# Tuning a minibinder for a folate enzyme

The target is 5-formyltetrahydrofolate cyclo-ligase from Alicyclobacillus, and the starting design is a helical minibinder of 63 residues. Every structure and outcome here is a model's prediction, untested at the bench.

Target sequence: MDKQALRQQYRVKRAAIVPDARRRQEEAICAHAQAWLRELSTNGFLGLYAAVHGEVDLAPLAEALLREGASVAFPRVEGPAQMEFCAVQSLADLHAGAYGIPAPGPRAPVVPPGEMAAVLVPGLAFAADGTRLGYGGGFYDRYFKRPEAASIRRIGVCFVEQLADALPRHPHDVRMHQLLTERGLAPCRW

Starting binder: SPSRAGISDEEWEHAKALLERLQAEHDGDPDFDAERALEAFAEELPELTEEQLAAVIVAVFFR

In silico complex, binder last:
């Protein structure tokens, strides 16, 4: 299988979701996640993401979690294929930096990977065996290979249109533990 | 726009297209990531600053 061809296919599939359906799917995803993630947050930080490229918009979920006092972190790119999760108190703490992706500012505290309970991971496609097709930069894969990140629960987030029967996986690609879609949370089968 | 790091729209689209070509050429290389891409990219577009190249890399590759 050709990863670049698959990336293009799934970009098209995601872009084709009708706006009204997309909005309802995003609402369902956030609703499925809220109570479950609140429970996880008692054990550490929840890593979310600021949606770009037509990813599932988690802003309503992030706002709800922050309102409930959960510990929430967002990624900040630190260099090529390097990122950290940084704590935020509000979505207003996210700024469009040199990279154009909303991210915590330079003064936001870095959360050590050992303090992260779970991370919601975006991607172009996901398979039931936990394989993730990302954009090819290696940011999340490199982050999760850090020794202190071994205990982090990895949850792939996508629309059901982004589910694939099979995806190519290299030995260094990390697998998701669970997938979150508008149908709810499902365990992956490694 | 801030996502473009001071690169014109035409230069930005050219740089993105070049980066996507580089990614396709390395599709079978499991070690090709954003760090490797920056190294190759800098050799191909020496007129862009490291900050400008990194902005294109992140725009295409981050996730």
């Amino acid at each position: 299988m050709d990863k670049q061809a698959l990336r293009q296919q799934y970009r098209v599939k995601r872009a084709a979701i009708v706006p009204d359906a997309r909005r309802r799917q995003e609402e369902a995803i956030c609703a499925h996640a809220q109570a479950w993630l609140r429970e996880l947050s008692t054990n550490g930080f929840l890593g979310l993401y600021a949606a770009v490229h037509g990813e599932v918009d988690l802003a309503p979920l992030a706002e709800a979690l922050l309102r409930e006092g959960a510990s929430v972190a967002f990624p900040r790119v630190e260099g090529p294929a390097q990122m950290e999760f940084c704590a935020v108190q509000s979505l207003a703490d996210l700024h469009a930096g040199a990279y154009g992706i909303p991210a915590p500012g330079p003064r936001a505290p870095v959360v050590p990977p050992g303090e992260m309970a779970a991370v919601l991971v975006p991607g172009l496609a996901f398979a039931a065996d936990g394989t993730r097709l990302g954009y090819g930069g290696g940011f999340y894969d490199r982050y999760f290979k850090r020794p202190e990140a071994a205990s982090i629960r990895r949850i792939g987030v996508c629309f059901v249109e982004q589910l694939a029967d099979a995806l190519p996986r290299h030995p260094h690609d990390v697998r998701m533990h669970q997938l979150l879609t508008e149908r709810g949370l499902a365990p992956c089968r490694w | 726009s801030p996502s473009r790091a001071g690169i014109s729209d035409e230069e930005w689209e050219h740089a993105k297209a070049l980066l996507e070509r580089l990614q396709a050429e390395h599709d079978g290389d499991p070690d090709f990531d954003a760090e490797r891409a920056l190294e190759a990219f800098a050799e191909e577009l020496p007129e862009l600053t490291e900050e400008q190249l990194a902005a294109v890399i992140v725009a295409v590759f981050f996730r």

The binder's first helix sets Gln23 against the target's Gln4 and Tyr135. Its second helix rests on the target's Pro80, with the binder's Asp33 and Glu35 forming salt bridges to the target's Arg142. The third helix runs past the target's Tyr99 and glycine-rich loop (Gly136 to Gly138), leading into the binder's Phe62 and Arg63. Each mutant is made from, and compared with, the best design so far, called the parent.

## 1. A54E+F61K

In the binder's third helix, Ala54 grazes the target's Tyr99 and Phe61 lies against its Gly136 and Gly137. Taken together, A54E+F61K appears to disfavor binding in the model. The mutant has no reliably predicted pose. Charges may be hard to accommodate on these surfaces, though either substitution could be responsible.

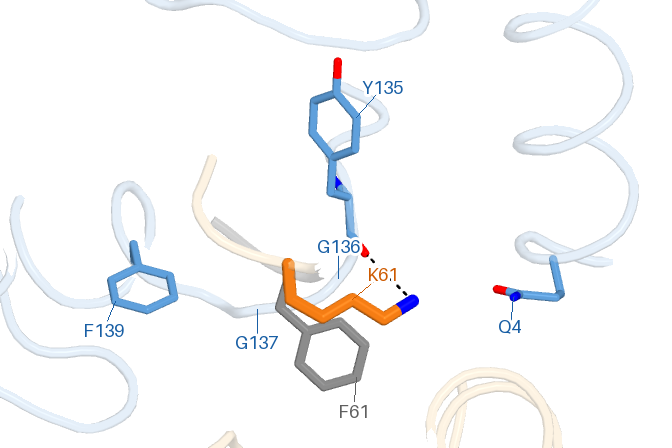
F61K near the target's Gly136 and Gly137, with the old side chain gray, the new one orange and target residues blue. The close-ups each come from a single predicted structure, whose polar contacts are dashed; the description keeps to bonds found in a majority of the models.

## 2. F61M

This time only Phe61 changes, giving up its ring over the target's glycines. Judged against the parent, F61M confers greatly improved predicted binding. Met61 keeps those contacts and adds a backbone-to-backbone hydrogen bond with the target's Gly137. A flexible side chain probably lets the two main chains settle together. The binder's Pro30 loses touch with the target's His172, but this mutant becomes the parent.

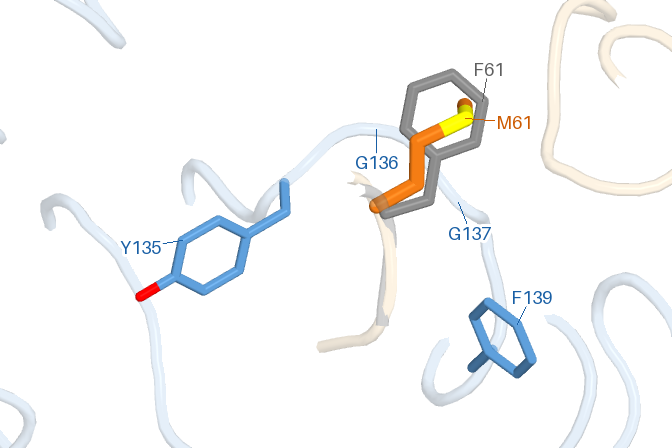
F61M beside the target's Gly136, Gly137 and Phe139.

## 3. A54M

The binder's Ala54 offers only a methyl group to the target's Tyr99. The binder with A54M is predicted to outbind the parent. Met54 reaches the target's Gly79, Pro80 and Tyr99, apparently covering a largely nonpolar patch that alanine is too short to fill. The substitution is carried forward.

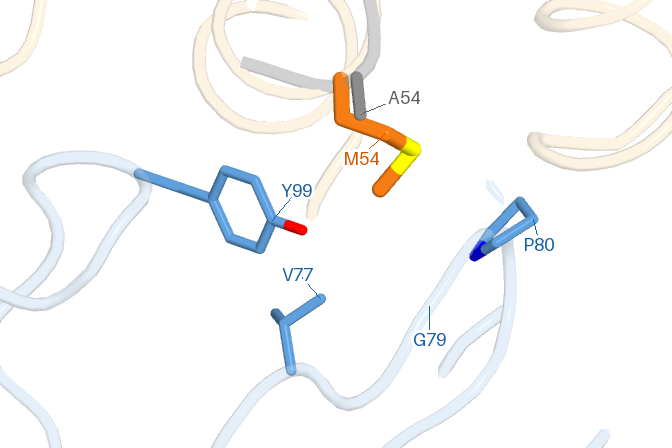
A54M among the target's Val77, Gly79, Pro80 and Tyr99.

## 4. P30T

Pro30, in the loop after the binder's first helix, touches the target's His170. Here P30T sharply lowers predicted binding. Thr30 meets the target's His172 instead, while the binder's Ala34 loses its hydrogen bond and packing with the target's Gly137, and Ala24 leaves the target's Gln4. Proline's rigidity may be what positions the neighboring helices.

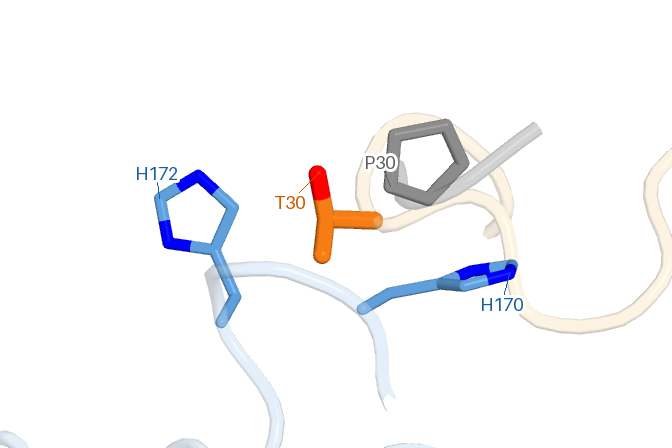
P30T with the target's His170 and His172.

## 5. E51R+R63G

Glu51, in the binder's third helix, skims the target's Ala98 and Tyr99. The terminal Arg63 contacts the target's Tyr49, Pro122 and Tyr135, hydrogen-bonds to its Ala50 and Tyr135 backbones, and forms a salt bridge with its Glu55. With E51R+R63G, predicted affinity rises, and both substitutions join the parent.

Arg51 lies against the target's Ala98 and hydrogen-bonds to its backbone, while Gly63 makes just a backbone hydrogen bond to the target's Arg132. Burying the old arginine may have cost more than its contacts repaid, but the credit cannot be divided between the substitutions.

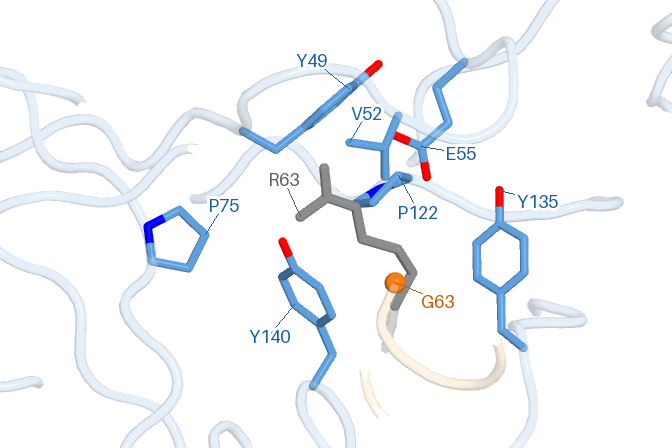
R63G amid the target's Tyr49, Glu55, Pro122 and Tyr135.

## 6. P2Y

Pro2, near the binder's N-terminus, has no lasting contact with the target. Taken on its own, P2Y appears binding-neutral in the model. Tyr2 only brushes the target's Gly100, probably too lightly to matter, and the parent stays.

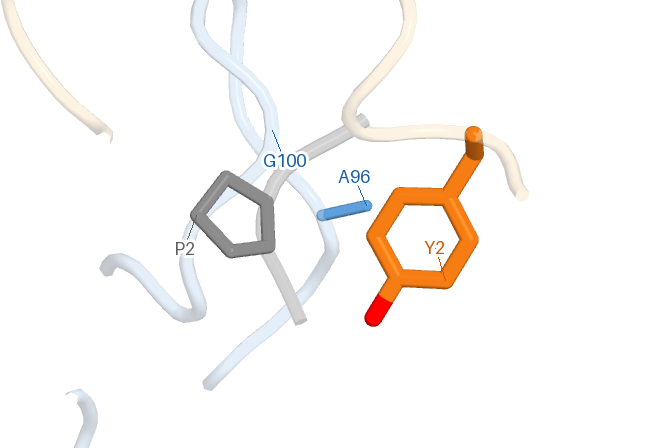
P2Y near the target's Ala96 and Gly100, with the old binder laid onto the new pose.

## 7. S1E+D33Q

The binder's Ser1 makes no steady contact, while its loop residue Asp33 pairs with the target's Arg142. Judged against the parent, S1E+D33Q confers diminished predicted binding. Glu1 grazes the target's Gly100, and Gln33 trades the salt bridge for contact with its Gly137 and Gly138. The lost charge pair is a plausible cause, though neither substitution is tried alone.

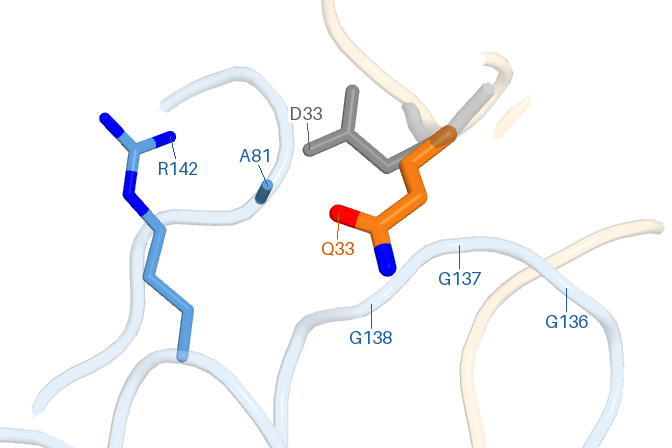
D33Q beside the target's Gly137, Gly138 and Arg142.

## 8. M61F

The binder's Met61, hydrogen-bonded through its backbone to the target's Gly137, reverts to phenylalanine. The binder with M61F is expected to underperform the parent. The ring still covers the target's Gly136 and Gly137, but the hydrogen bond disappears, supporting the idea that methionine allows a better backbone fit.

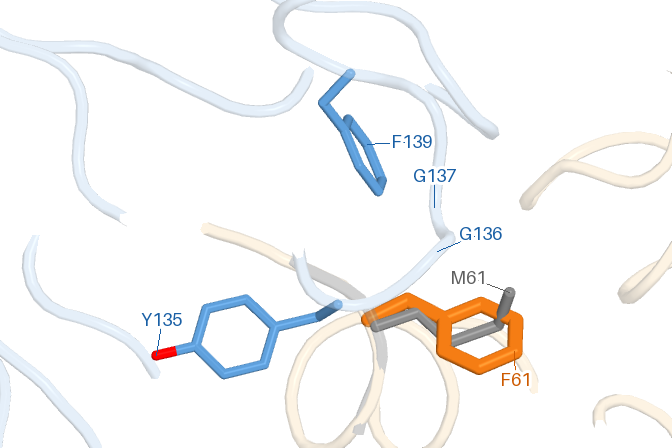
M61F against the target's Gly136 and Gly137.

## 9. Q23N

Gln23, in the binder's first helix, leans on the target's Gln4 and hydrogen-bonds to the backbone of its Tyr135. Here Q23N lowers predicted binding by a wide margin. Asn23 makes only glancing contacts, and the binder's Pro30 shifts from the target's His170 to His172. The amide is the same, but one methylene shorter it seems unable to reach its partner.

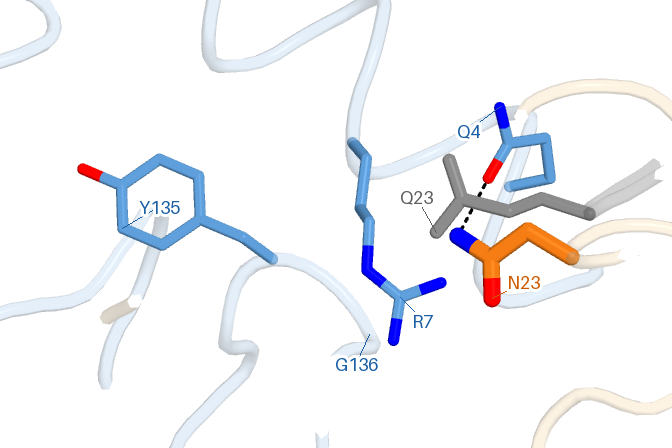
Q23N near the target's Gln4, Arg7, Tyr135 and Gly136.

## 10. E35Q

Glu35, in the binder's second helix, touches the target's Pro80 and forms a salt bridge with its Arg142. With E35Q, predicted affinity stays about where it was, so the parent is retained. Gln35 keeps the Pro80 contact without the bridge. The charge may be dispensable because the binder's Asp33 is there to pair with the same arginine.

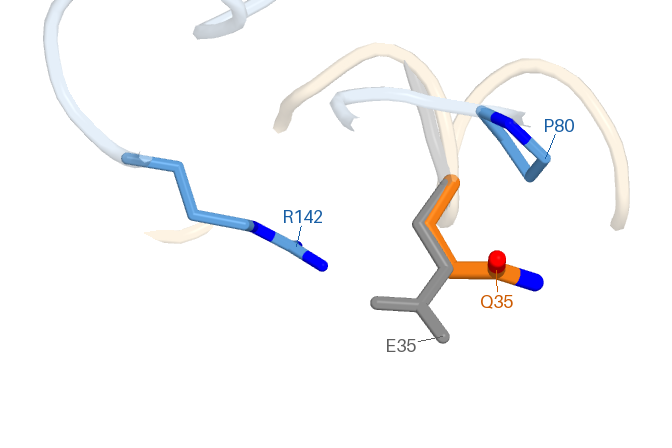
E35Q with the target's Pro80 and Arg142.

## 11. F32Y

The binder's loop residue Phe32 makes only faint contact with the target's Gly136. Taken on its own, F32Y appears to disfavor binding in the model. Tyr32 touches that glycine just as faintly, so the contacts do not explain the drop.

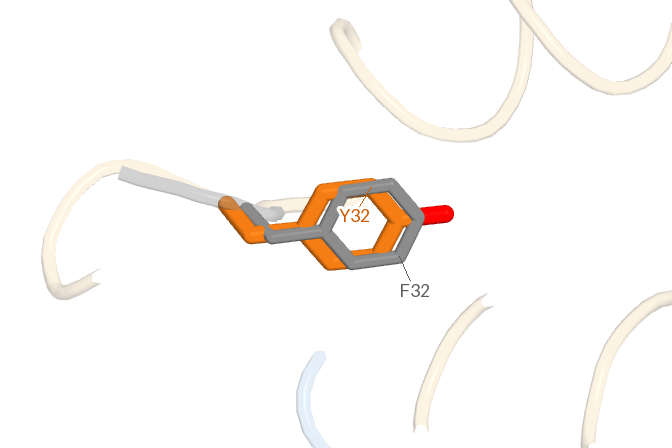
F32Y, with no target residue close enough to be drawn.

## 12. F62Y

The binder's Phe62 nestles in a hydrophobic pocket formed by the target's Pro75, Val77, Met83, Ile101, Phe139 and Tyr140. Judged against the parent, F62Y confers essentially no change in predicted binding. Tyr62 loses the target's Pro75, Met83 and Tyr140 but gains a backbone hydrogen bond to its His53, perhaps an even trade. Phenylalanine stays.

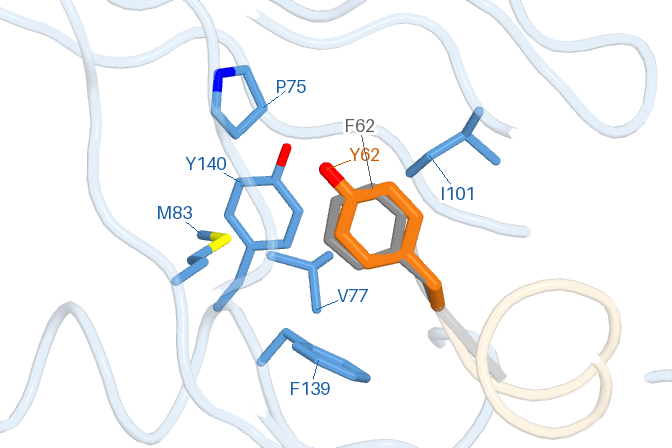
F62Y among the target's Pro75, Val77, Met83, Ile101, Phe139 and Tyr140.

## 13. P2S

The binder's Pro2, which sits clear of the target, becomes a small polar residue. The binder with P2S is predicted to match the parent. Ser2 finds no steady partner either, and the binder's Arg51 loses its packing against the target's Ala98 at no evident cost.

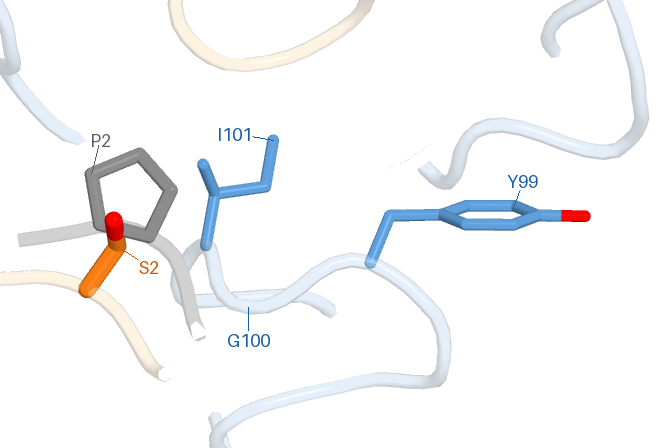
P2S with the target's Tyr99, Gly100 and Ile101.

## 14. M54W

The binder's Met54 covers the target's Gly79, Pro80 and Tyr99. Here M54W lowers predicted binding steeply. Trp54 extends to the target's Val77 and Phe139 as well, but the binder's Leu38 comes off the target's Pro80 and Arg51 lets go of its Ala98. The bulky ring probably wedges the surrounding surfaces apart.

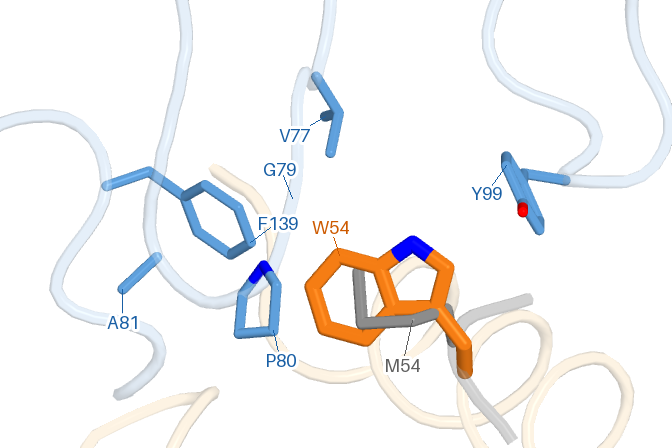
M54W among the target's Val77, Gly79, Pro80, Tyr99 and Phe139.

## 15. R51K

The binder's Arg51 rests on the target's Ala98 and hydrogen-bonds to its backbone. With R51K, predicted affinity holds roughly level. Lys51 keeps the charge but only skims the target's Ala98 and Tyr99, suggesting that arginine's particular contacts add little.

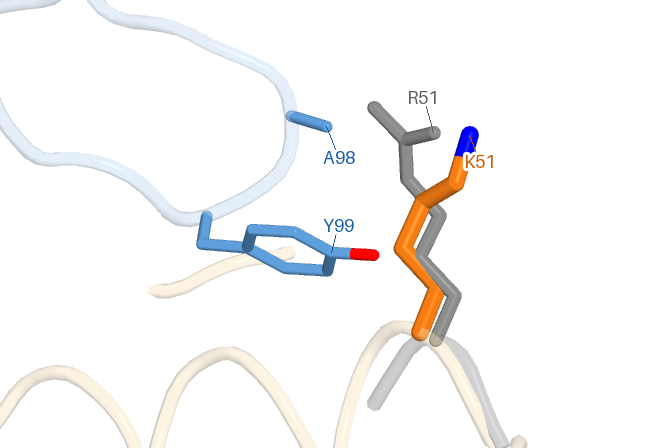
R51K next to the target's Ala98 and Tyr99.

## 16. P2D

This substitution puts a negative charge in place of the binder's Pro2, still free of the target. Taken on its own, P2D appears neutral for predicted binding. The aspartate makes no lasting contact, and the binder's Arg51 again loses its packing against the target's Ala98. Position 2 seems to lie outside the working interface.

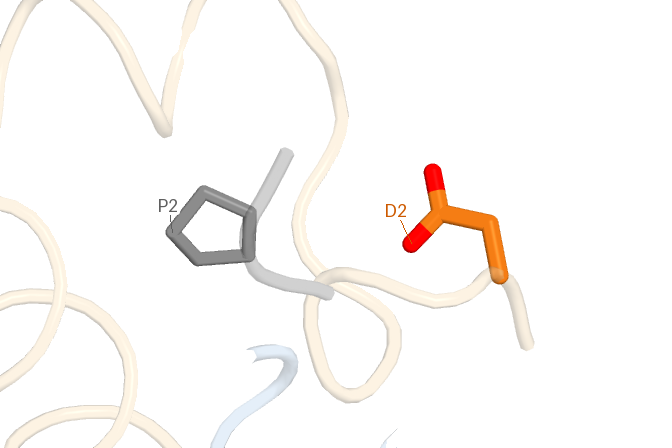
P2D, with the old binder laid onto the new pose and no target residue close enough to be drawn.

## 17. R51Q

The binder's Arg51, in contact with the target's Ala98, gives way to an uncharged amide. Judged against the parent, R51Q confers no real change in predicted binding. Gln51 keeps the hydrogen bond to the Ala98 backbone, and the binder's Ser3 picks up the target's Gly100. Positive charge seems unnecessary here, though arginine remains in the parent.

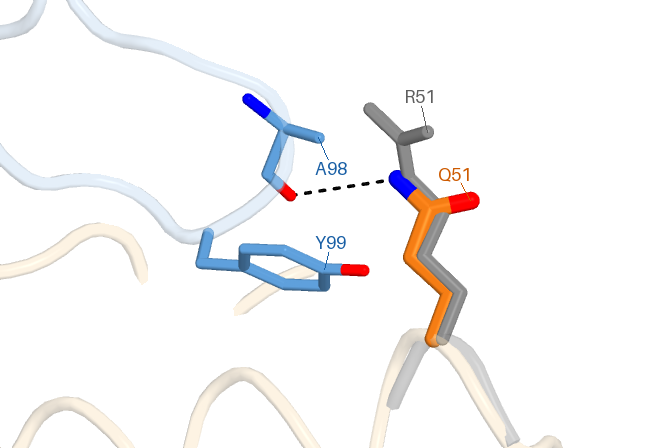
R51Q next to the target's Ala98 and Tyr99.

## 18. D31E+M61Q

The binder's loop residue Asp31 grazes the target's His172, and Met61 fits against its Gly136 and Gly137. The binder with D31E+M61Q is predicted to fall far short of the parent, and no trustworthy pose emerges. As in mutant 1, a polar side chain at position 61 is a suspect, but in both cases a second substitution clouds the cause.

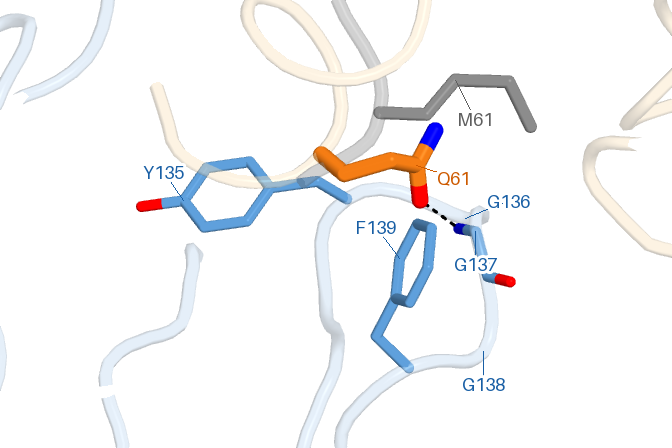
M61Q by the target's loop from Tyr135 to Phe139.

## What the target wants

The best design overall is mutant 5, carrying E51R+A54M+F61M+R63G. It is predicted to bind far better than the start, with a confidently modelled interface.

Final binder: SPSRAGISDEEWEHAKALLERLQAEHDGDPDFDAERALEAFAEELPELTERQLMAVIVAVMFG

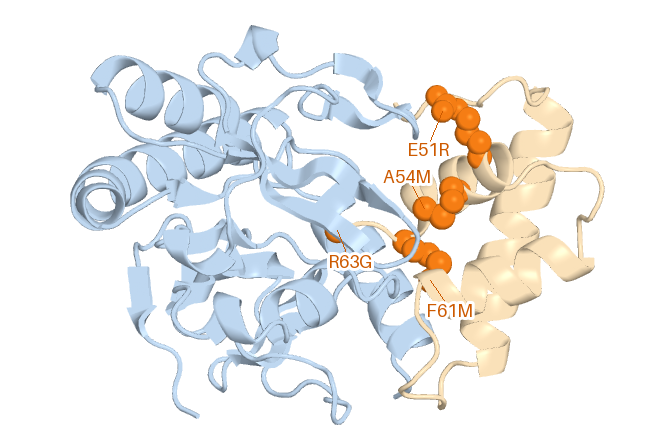
The final complex, with the target pale blue, the binder pale orange and the side chains that differ from the start as orange spheres.

The predictions favor flexible, nonpolar side chains in the binder's third helix: methionine at 61 against the target's glycine-rich loop, and methionine at 54 between the target's Pro80 and Tyr99. The hydrophobic pocket beside them accepts either phenylalanine or tyrosine at binder position 62. Elsewhere on the binder, they favor keeping Gln23 for its reach to the target's Tyr135 backbone, Pro30 and Phe32 in the loop, and probably Asp33 opposite the target's Arg142.

Glycine at binder position 63 is favored in combination with the change at 51, where arginine, lysine and glutamine do about equally well. Position 2 is tolerant, and the charge at 35 looks optional. The predictions argue against tryptophan at 54, a shorter side chain at 23, threonine at 30 and, less certainly, polar or charged residues at 54 and 61. On this target, fit appears to count for more than extra contacts.